# Mutating a minibinder against a DUF4180 protein

The target is a DUF4180 domain-containing protein from Alphaproteobacteria.

Target sequence: MIVYNLHGERVAEVGERGAPLDSERDAVELIAEAISSDARFVAIPAERLSQDFFRLSTKKAGEFIQKFVNYRLRLAILGDISTHVQSSEPLAAFVAESNRGKSIWFVRDSHELHARLAPPALASAD

Starting binder: PPPPRSPADAEDAAALEEMRREFGPPGGTKPWRPPEITDEELEILRRVFGSPAVVAAYLARLRAPQ

Computed backbone of the complex, before any changes:
């Protein structure tokens, strides 16, 4: 994991290379590493997630995300997921709903994550 | 909501509805609840934190109101 600070938030970003991630065990391992790095936000490149994660019927996404919620961590998925979203209207709805909340965001990259974490007054001043 | 376009969409729609029932209405924050820590999860926490005492202190803080 690489740790960096965005507007006072310590973010732990998962490396782009490794085995596909989708299990509750994978989630708890990432959560533990983030907590040990004093991070409250975890960023995962979309390419690190399995194809099954993006198929809602497998329940991988739901189970994975709930671990982050229960451990009081926020999650960001970084990268282009348009092929997944285009193939599943329910996934598109889930992504849109998630992006309107605070627990999990689907963003293109860390630049968009940075913009979302900006305080409203600072964002308006720009 | 519009009807699903395909059998795969129908399966995903059912899973999404189940997630909404478990975690709350669309667009809201997901409800937090105390984690049910399994023996496997405890082993992961101990391995990464390096100390059972650090794990215990963390879990006490996590489960506290706030």
């Amino acid at each position: 994991m690489i740790v960096y600070n965005l507007h006072g938030e310590r973010v732990a970003e998962v490396g782009e290379r490794g085995a596909p991630l989708d299990s509750e065990r994978d989630a708890v391992e990432l959560i533990a590493e983030a907590i040990s790095s004093d991070a409250r936000f975890v960023a995962i490149p979309a390419e690190r997630l399995s194809q099954d994660f993006f198929r809602l019927s497998t329940k991988k996404a739901g189970e994975f995300i709930q671990k982050f919620v229960n451990y009081r961590l926020r999650l960001a998925i970084l990268g282009d997921i348009s092929t997944h979203v285009q193939s599943s209207e329910p996934l598109a709805a889930f992504v849109a709903e998630s992006n309107r909340g605070k627990s999990i965001w689907f963003v293109r990259d860390s630049h968009e994550l940075h913009a979302r974490l900006a305080p409203p007054a600072l964002a308006s001043a720009d | 909501p519009p009807p699903p376009r395909s059998p795969a969409d129908a399966e995903d729609a059912a899973a999404l509805e189940e997630m909404r029932r478990e975690f709350g209405p669309p667009g809201g924050t997901k409800p937090w609840r105390p984690p049910e820590i399994t023996d496997e999860e405890l082993e992961i926490l101990r391995r990464v934190f390096g100390s059972p005492a650090v794990v215990a202190a963390y879990l006490a803080r996590l489960r506290a109101p706030q």

All structures and binding effects here are computed estimates that experiments would still have to confirm.

## The binder's three helices

How would binding shift if the starting binder took on valine in place of Ala13 and proline in place of Tyr58?

Prediction: It would likely weaken. In the starting design, binder Ala13 in helix 1 rests on target Pro90, and binder Tyr58 in helix 3 lies against target Ile35 and Tyr71. The variant finds no reliable pose. Proline removes the aromatic ring and may disrupt the helix, though valine could contribute too.

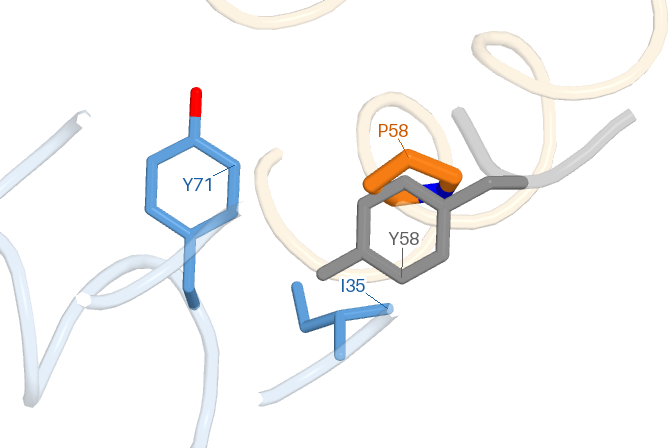
Proline in place of binder Tyr58 near target Ile35 and Tyr71, with the old side chain gray, the new one orange and target residues blue. Throughout, dashed lines are the polar contacts of just the one model drawn; the text follows the consensus of the predictions, so the two can differ.

In which direction does affinity move with glutamine in place of Glu41 and lysine in place of Ile44, both in binder helix 2?

Prediction: Downward; affinity likely drops sharply. Glu41 normally forms a salt bridge with target Lys67 and a hydrogen bond with target Tyr71, while Ile44 fits against target Arg25, Val28 and Glu29. No dependable pose emerges. Neutralizing the glutamate and putting a charge in a packing position could each be costly.

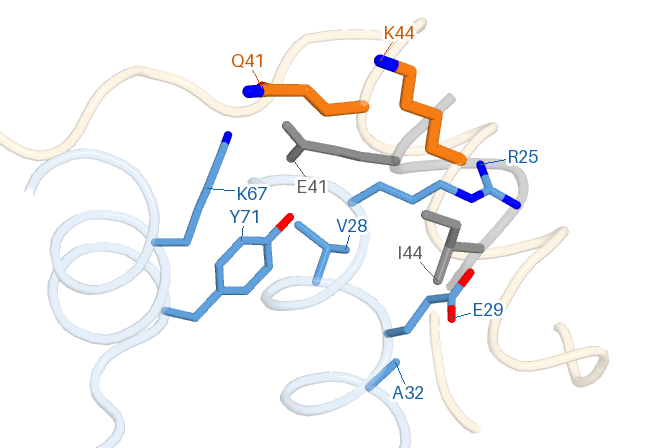
Glutamine in place of binder Glu41 and lysine in place of Ile44, laid onto the earlier pose near target Arg25, Val28, Glu29, Lys67 and Tyr71.

## Helix 1 and the long loop

Are leucine in place of binder Ala15 and glycine in place of Pro26 deleterious to binding?

Prediction: No, they are about neutral. In helix 1, leucine extends alanine's contact with target Leu56 to Ser57 and Lys59. However, binder Glu18 loses its salt bridge to that lysine, and glycine gives up the loop proline's contact with target Glu97. Gains and losses may cancel, and the starting design remains the running best.

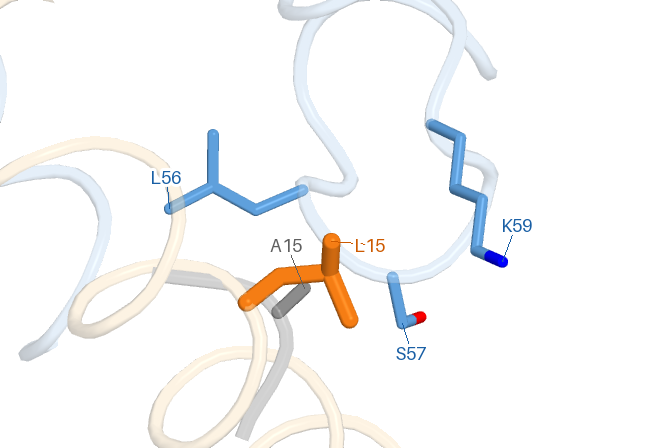
Leucine in place of binder Ala15, beside target Leu56, Ser57 and Lys59.

In the model, do aspartate in place of binder Pro26 and proline in place of Gly27 tighten or loosen the complex?

Prediction: They tighten it, and this variant becomes the running best. Neither new loop residue holds a steady contact here, and the old contact with target Glu97 is gone. Nearby, binder Phe23 gains target Ile65, and binder Trp32 gains a hydrogen bond to the backbone of target Val69. Moving the rigid proline may reshape the loop to suit these neighbors.

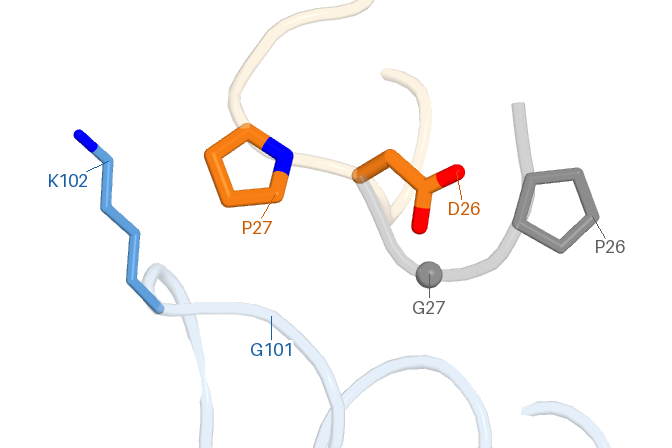
Aspartate in place of binder Pro26 and proline in place of Gly27 near target Gly101 and Lys102, with the old binder laid onto the new pose.

True or false: a binder with glutamate in place of Asp9 and phenylalanine in place of Tyr58 would outperform the running best.

Prediction: True, and both mutations are carried forward. The longer glutamate in helix 1 keeps its contact with target Pro90 and its hydrogen bond to the backbone of target Glu89, and also reaches target Ser88. Phenylalanine meets target Ile35 and Tyr71 as tyrosine does, suggesting that the hydroxyl is dispensable. Either mutation could supply the gain.

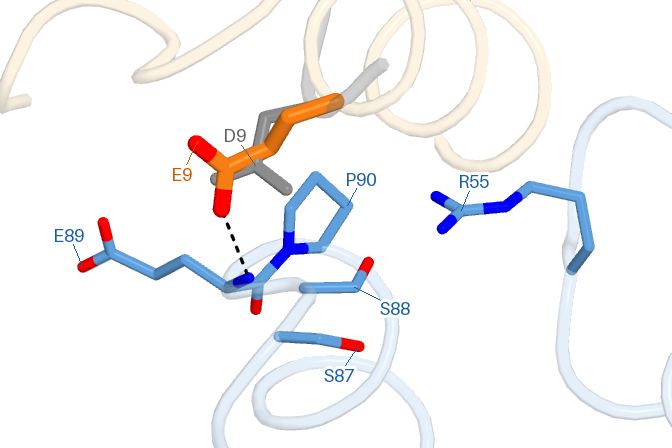
Glutamate in place of binder Asp9, near target Ser88, Glu89 and Pro90.

How would binding shift if the binder took on glutamine in place of both Ala13 and Ala64?

Prediction: It would likely weaken, so neither is kept. Gln13 presses on target Pro90, which alanine now only grazes, and Gln64 in the binder's tail makes a backbone hydrogen bond to target Arg72. Yet binder Trp32 loses its hydrogen bonds to the backbone of target Val69 and Asn70. A bulkier residue 13 may disturb how the binder sits.

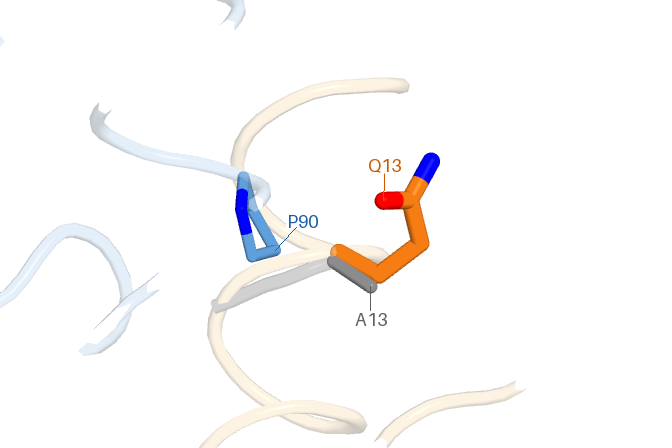
Glutamine in place of binder Ala13, beside target Pro90.

Predict the direction in which arginine in place of binder Pro2 and tryptophan in place of Asp12 shift affinity.

Prediction: Downward; affinity likely falls a long way. Position 2 has no steady contact in either form. Asp12, in helix 1, hydrogen-bonds to the backbone of target Leu56 and Ser57 and to the Ser57 and Ser88 side chains. Tryptophan cannot reproduce this network and lies on target Pro90 and Ala93 instead, as the pose shifts. Losing the carboxylate is the likelier cause.

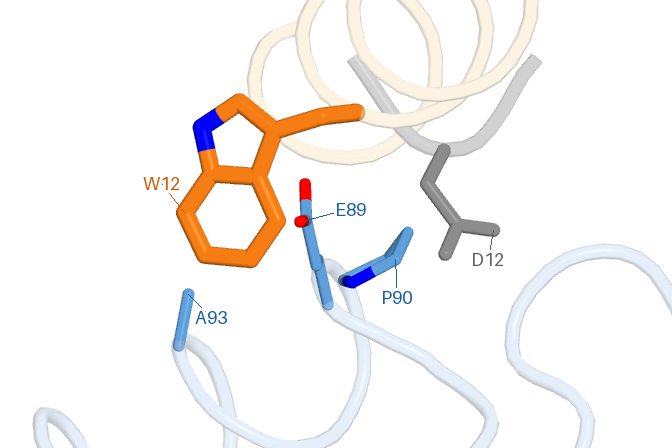
Tryptophan in place of binder Asp12 near target Glu89, Pro90 and Ala93, with the old binder laid onto the new pose.

## Around target Tyr71 and Pro90

Are leucine in place of binder Ala13 and asparagine in place of Glu41 deleterious to binding?

Prediction: Yes, deleterious. Leucine adds packing on target Pro90. The short, neutral asparagine still touches target Val28 but loses the salt bridge to target Lys67 and the hydrogen bond to target Tyr71. That loss is a plausible cause, although every larger residue tried at position 13 also belongs to a poorer variant.

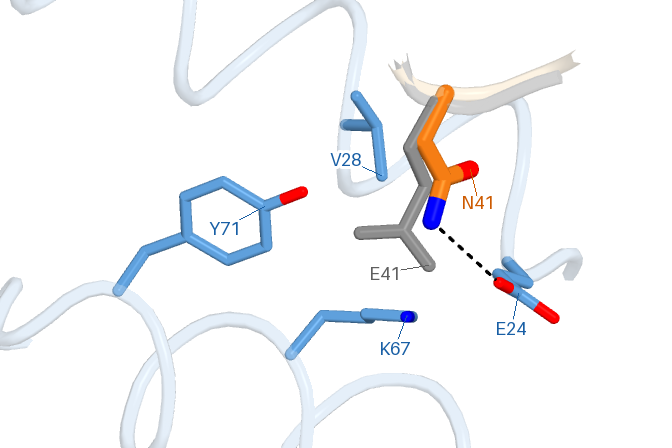
Asparagine in place of binder Glu41, near target Val28, Lys67 and Tyr71.

In the model, do glycine in place of binder Ala8 and alanine in place of Leu62 tighten or loosen the complex?

Prediction: They loosen it greatly. Position 8 only brushes target Arg55 either way, but glycine may destabilize helix 1. In helix 3, Leu62 spans target Tyr71 and Arg72, whereas alanine reaches only the tyrosine. Both the lost packing and a floppier helix could matter.

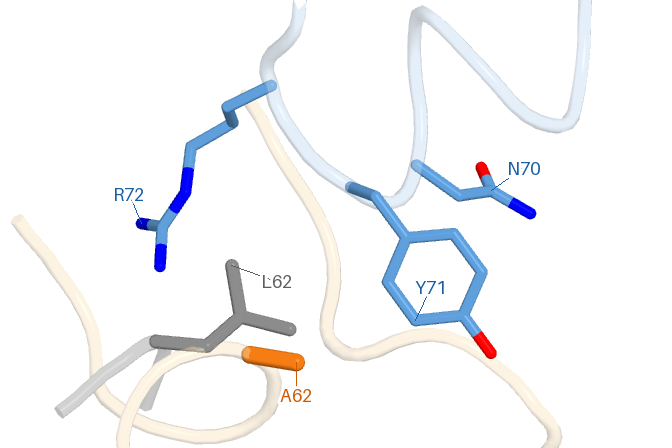
Alanine in place of binder Leu62, near target Asn70, Tyr71 and Arg72.

True or false: a binder with aspartate in place of Glu9 and tyrosine in place of Trp32 would outperform the running best.

Prediction: False, it would underperform. Aspartate loses target Ser88 and the hydrogen bond to the backbone of target Glu89, and sits near that residue's negative charge. In the loop, tyrosine retains the contacts with target Asn70 and Arg72 but drops the hydrogen bond to the Val69 backbone. The longer acid and larger ring seem to fit better, though their effects cannot be separated.

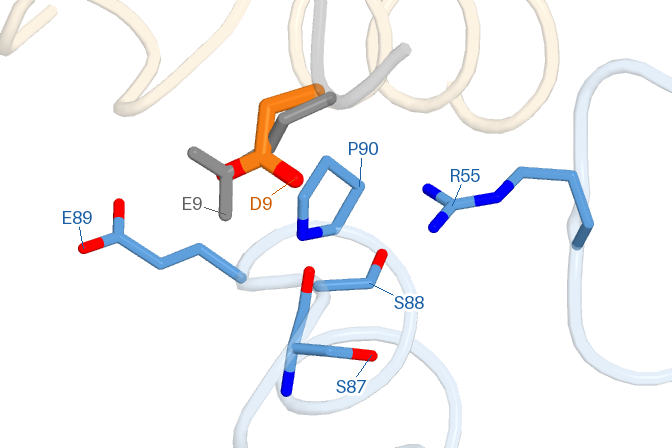
Aspartate in place of binder Glu9, near target Ser88, Glu89 and Pro90.

How would binding shift if the binder took on methionine in place of Ile44 and lysine in place of Arg47?

Prediction: It would likely weaken. Methionine covers the same target residues as isoleucine: Arg25, Val28 and Glu29. Lysine, further along helix 2, escapes the like charge of target Arg25 but forfeits arginine's salt bridge with target Glu29. The missing bridge or methionine's flexibility may be responsible.

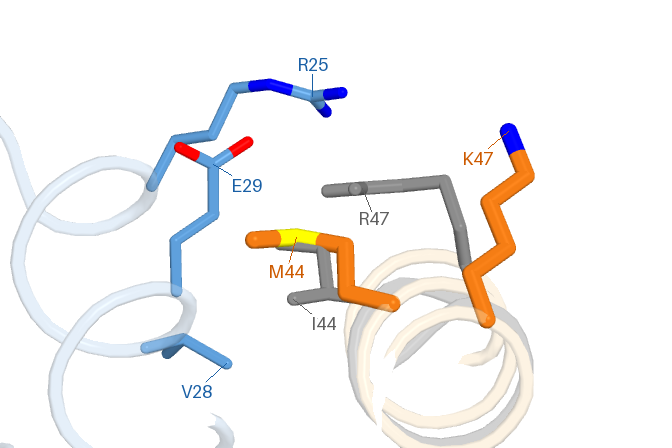
Methionine in place of binder Ile44 and lysine in place of Arg47, near target Arg25, Val28 and Glu29.

Which way does affinity move with alanine in place of binder Asp12 and leucine in place of Phe49?

Prediction: Downward; affinity likely drops steeply. Alanine keeps only the contact with target Pro90 and loses all of aspartate's hydrogen bonds. Leucine, in helix 2, stays on target Ile35 but trades target Ala32 for Ser36. Small and large replacements for Asp12 both accompany large losses, which points to its polar network, although leucine may add to the cost.

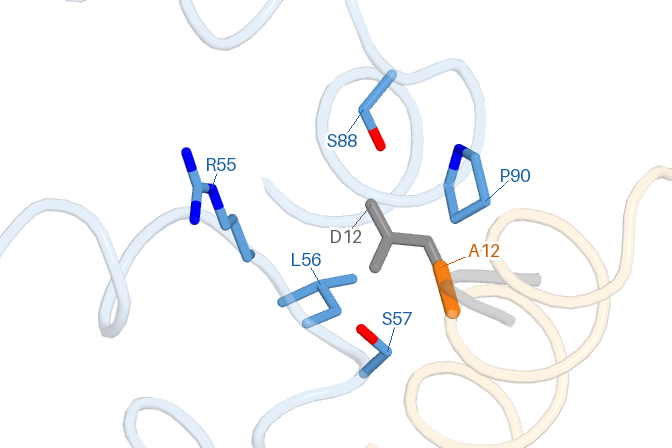
Alanine in place of binder Asp12, near target Leu56, Ser57, Ser88 and Pro90.

## The loops and the ends of helices 2 and 3

Are phenylalanine in place of binder Ile37 and glutamine in place of Ala64 deleterious to binding?

Prediction: No, they are roughly neutral, and neither is kept. Phenylalanine, in the loop before helix 2, leans on target Tyr71 just as isoleucine does. Gln64 again makes its backbone hydrogen bond to target Arg72. Position 37 appears to tolerate either hydrophobic shape.

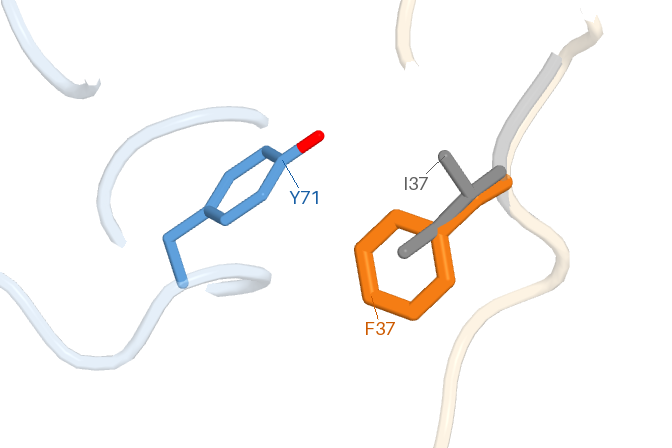
Phenylalanine in place of binder Ile37, beside target Tyr71.

In the model, do arginine in place of binder Asp26 and isoleucine in place of Leu62 tighten or loosen the complex?

Prediction: They loosen it. Arginine finds no steady partner, and neighboring binder Pro27 loses contacts it has in the running best with target Phe94 and Ser103. Isoleucine keeps target Tyr71 and makes a backbone hydrogen bond to target Arg72 but, like alanine, no longer packs against that arginine. Either the disturbed loop or the loss of leucine's shape could explain the decline.

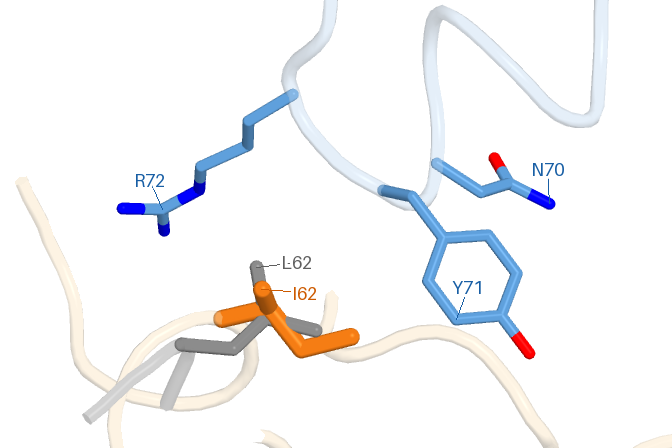
Isoleucine in place of binder Leu62, near target Asn70, Tyr71 and Arg72.

True or false: a binder with serine in place of Thr29 and glutamine in place of Ala64 would outperform the running best.

Prediction: True, and it becomes the new running best. Loop position 29 has no steady contact before or after. Gln64 bonds through its backbone to target Arg72, and binder Arg61 no longer sits near the like charge of target Arg40. Both changes also appear in a poorer variant, however, so the contacts do not fully explain the gain.

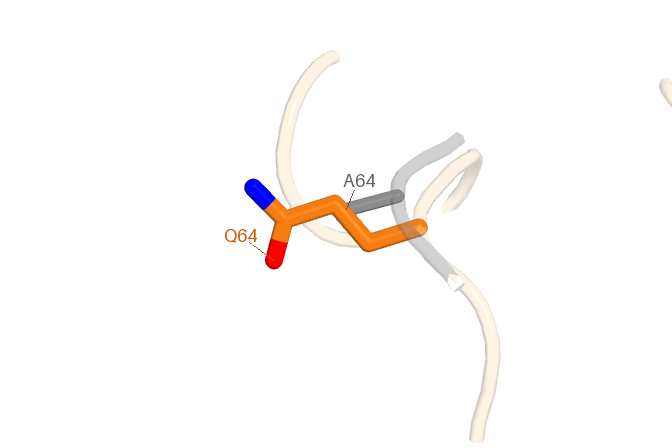
Glutamine in place of binder Ala64, with no target residue close enough to be drawn.

How would binding shift if the binder took on valine in place of Leu45 and lysine in place of Arg47?

Prediction: It would likely weaken severely, so the running best stands. Leucine only skims target Ala32 and Tyr71, and valine skims Val28 and Ala32. Arg47 here lies near target Arg25, while lysine again finds no steady partner. Binder Leu62 also loses its packing on target Arg72. These changes hardly explain so large a drop, but valine's poor fit in helices may unsettle helix 2.

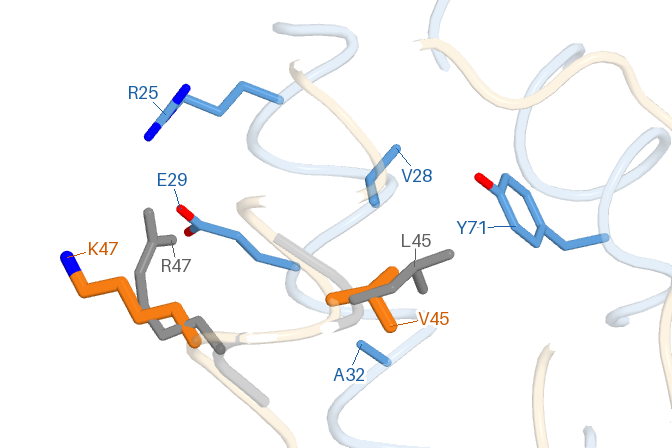
Valine in place of binder Leu45 and lysine in place of Arg47, near target Arg25, Val28, Glu29, Ala32 and Tyr71.

## What the target wants from a binder

The best design overall carries Glu9, Asp26, Pro27, Ser29, Phe58 and Gln64. It is predicted to bind far better than the starting design, with a confidently modelled interface.

Its sequence: PPPPRSPAEAEDAAALEEMRREFGPDPGSKPWRPPEITDEELEILRRVFGSPAVVAAFLARLRQPQ

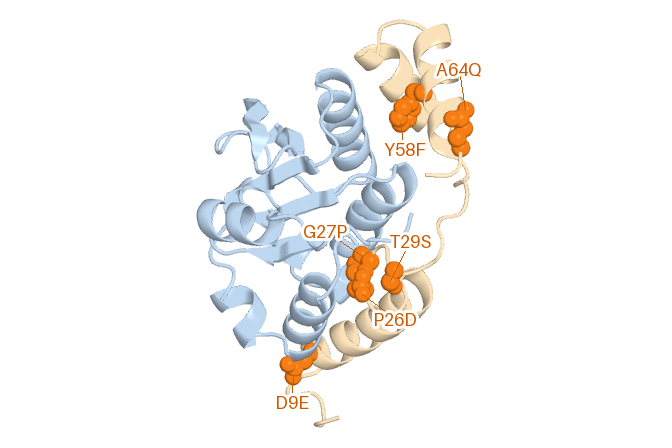
The whole final complex, with the target pale blue, the binder pale orange and side chains that differ from the start as orange spheres.

In helix 1, the predictions favor aspartate at binder position 12 to bond with target Leu56, Ser57 and Ser88, glutamate at 9 and a small residue at 13. Binder Leu16 and Met19, never mutated, cover target Phe94. In the long loop they favor Pro27, which in this design nestles among target Ile65, Phe94, Ser98 and Ile104, and Trp32 to bond with the backbone of target Val69 and Asn70.

In helix 2 they favor Glu41 for target Lys67 and Tyr71, along with Ile44, Leu45, Arg47 and Phe49. Target Tyr71 suits hydrophobic partners: isoleucine or phenylalanine at binder position 37, an aromatic ring at 58 and leucine at 62.

Because the mutations come in pairs, these preferences remain inferences. The predictions argue against removing the charge at binder position 12 or 41, enlarging Ala13, shortening or reshaping Leu62, and putting proline or glycine into a helix.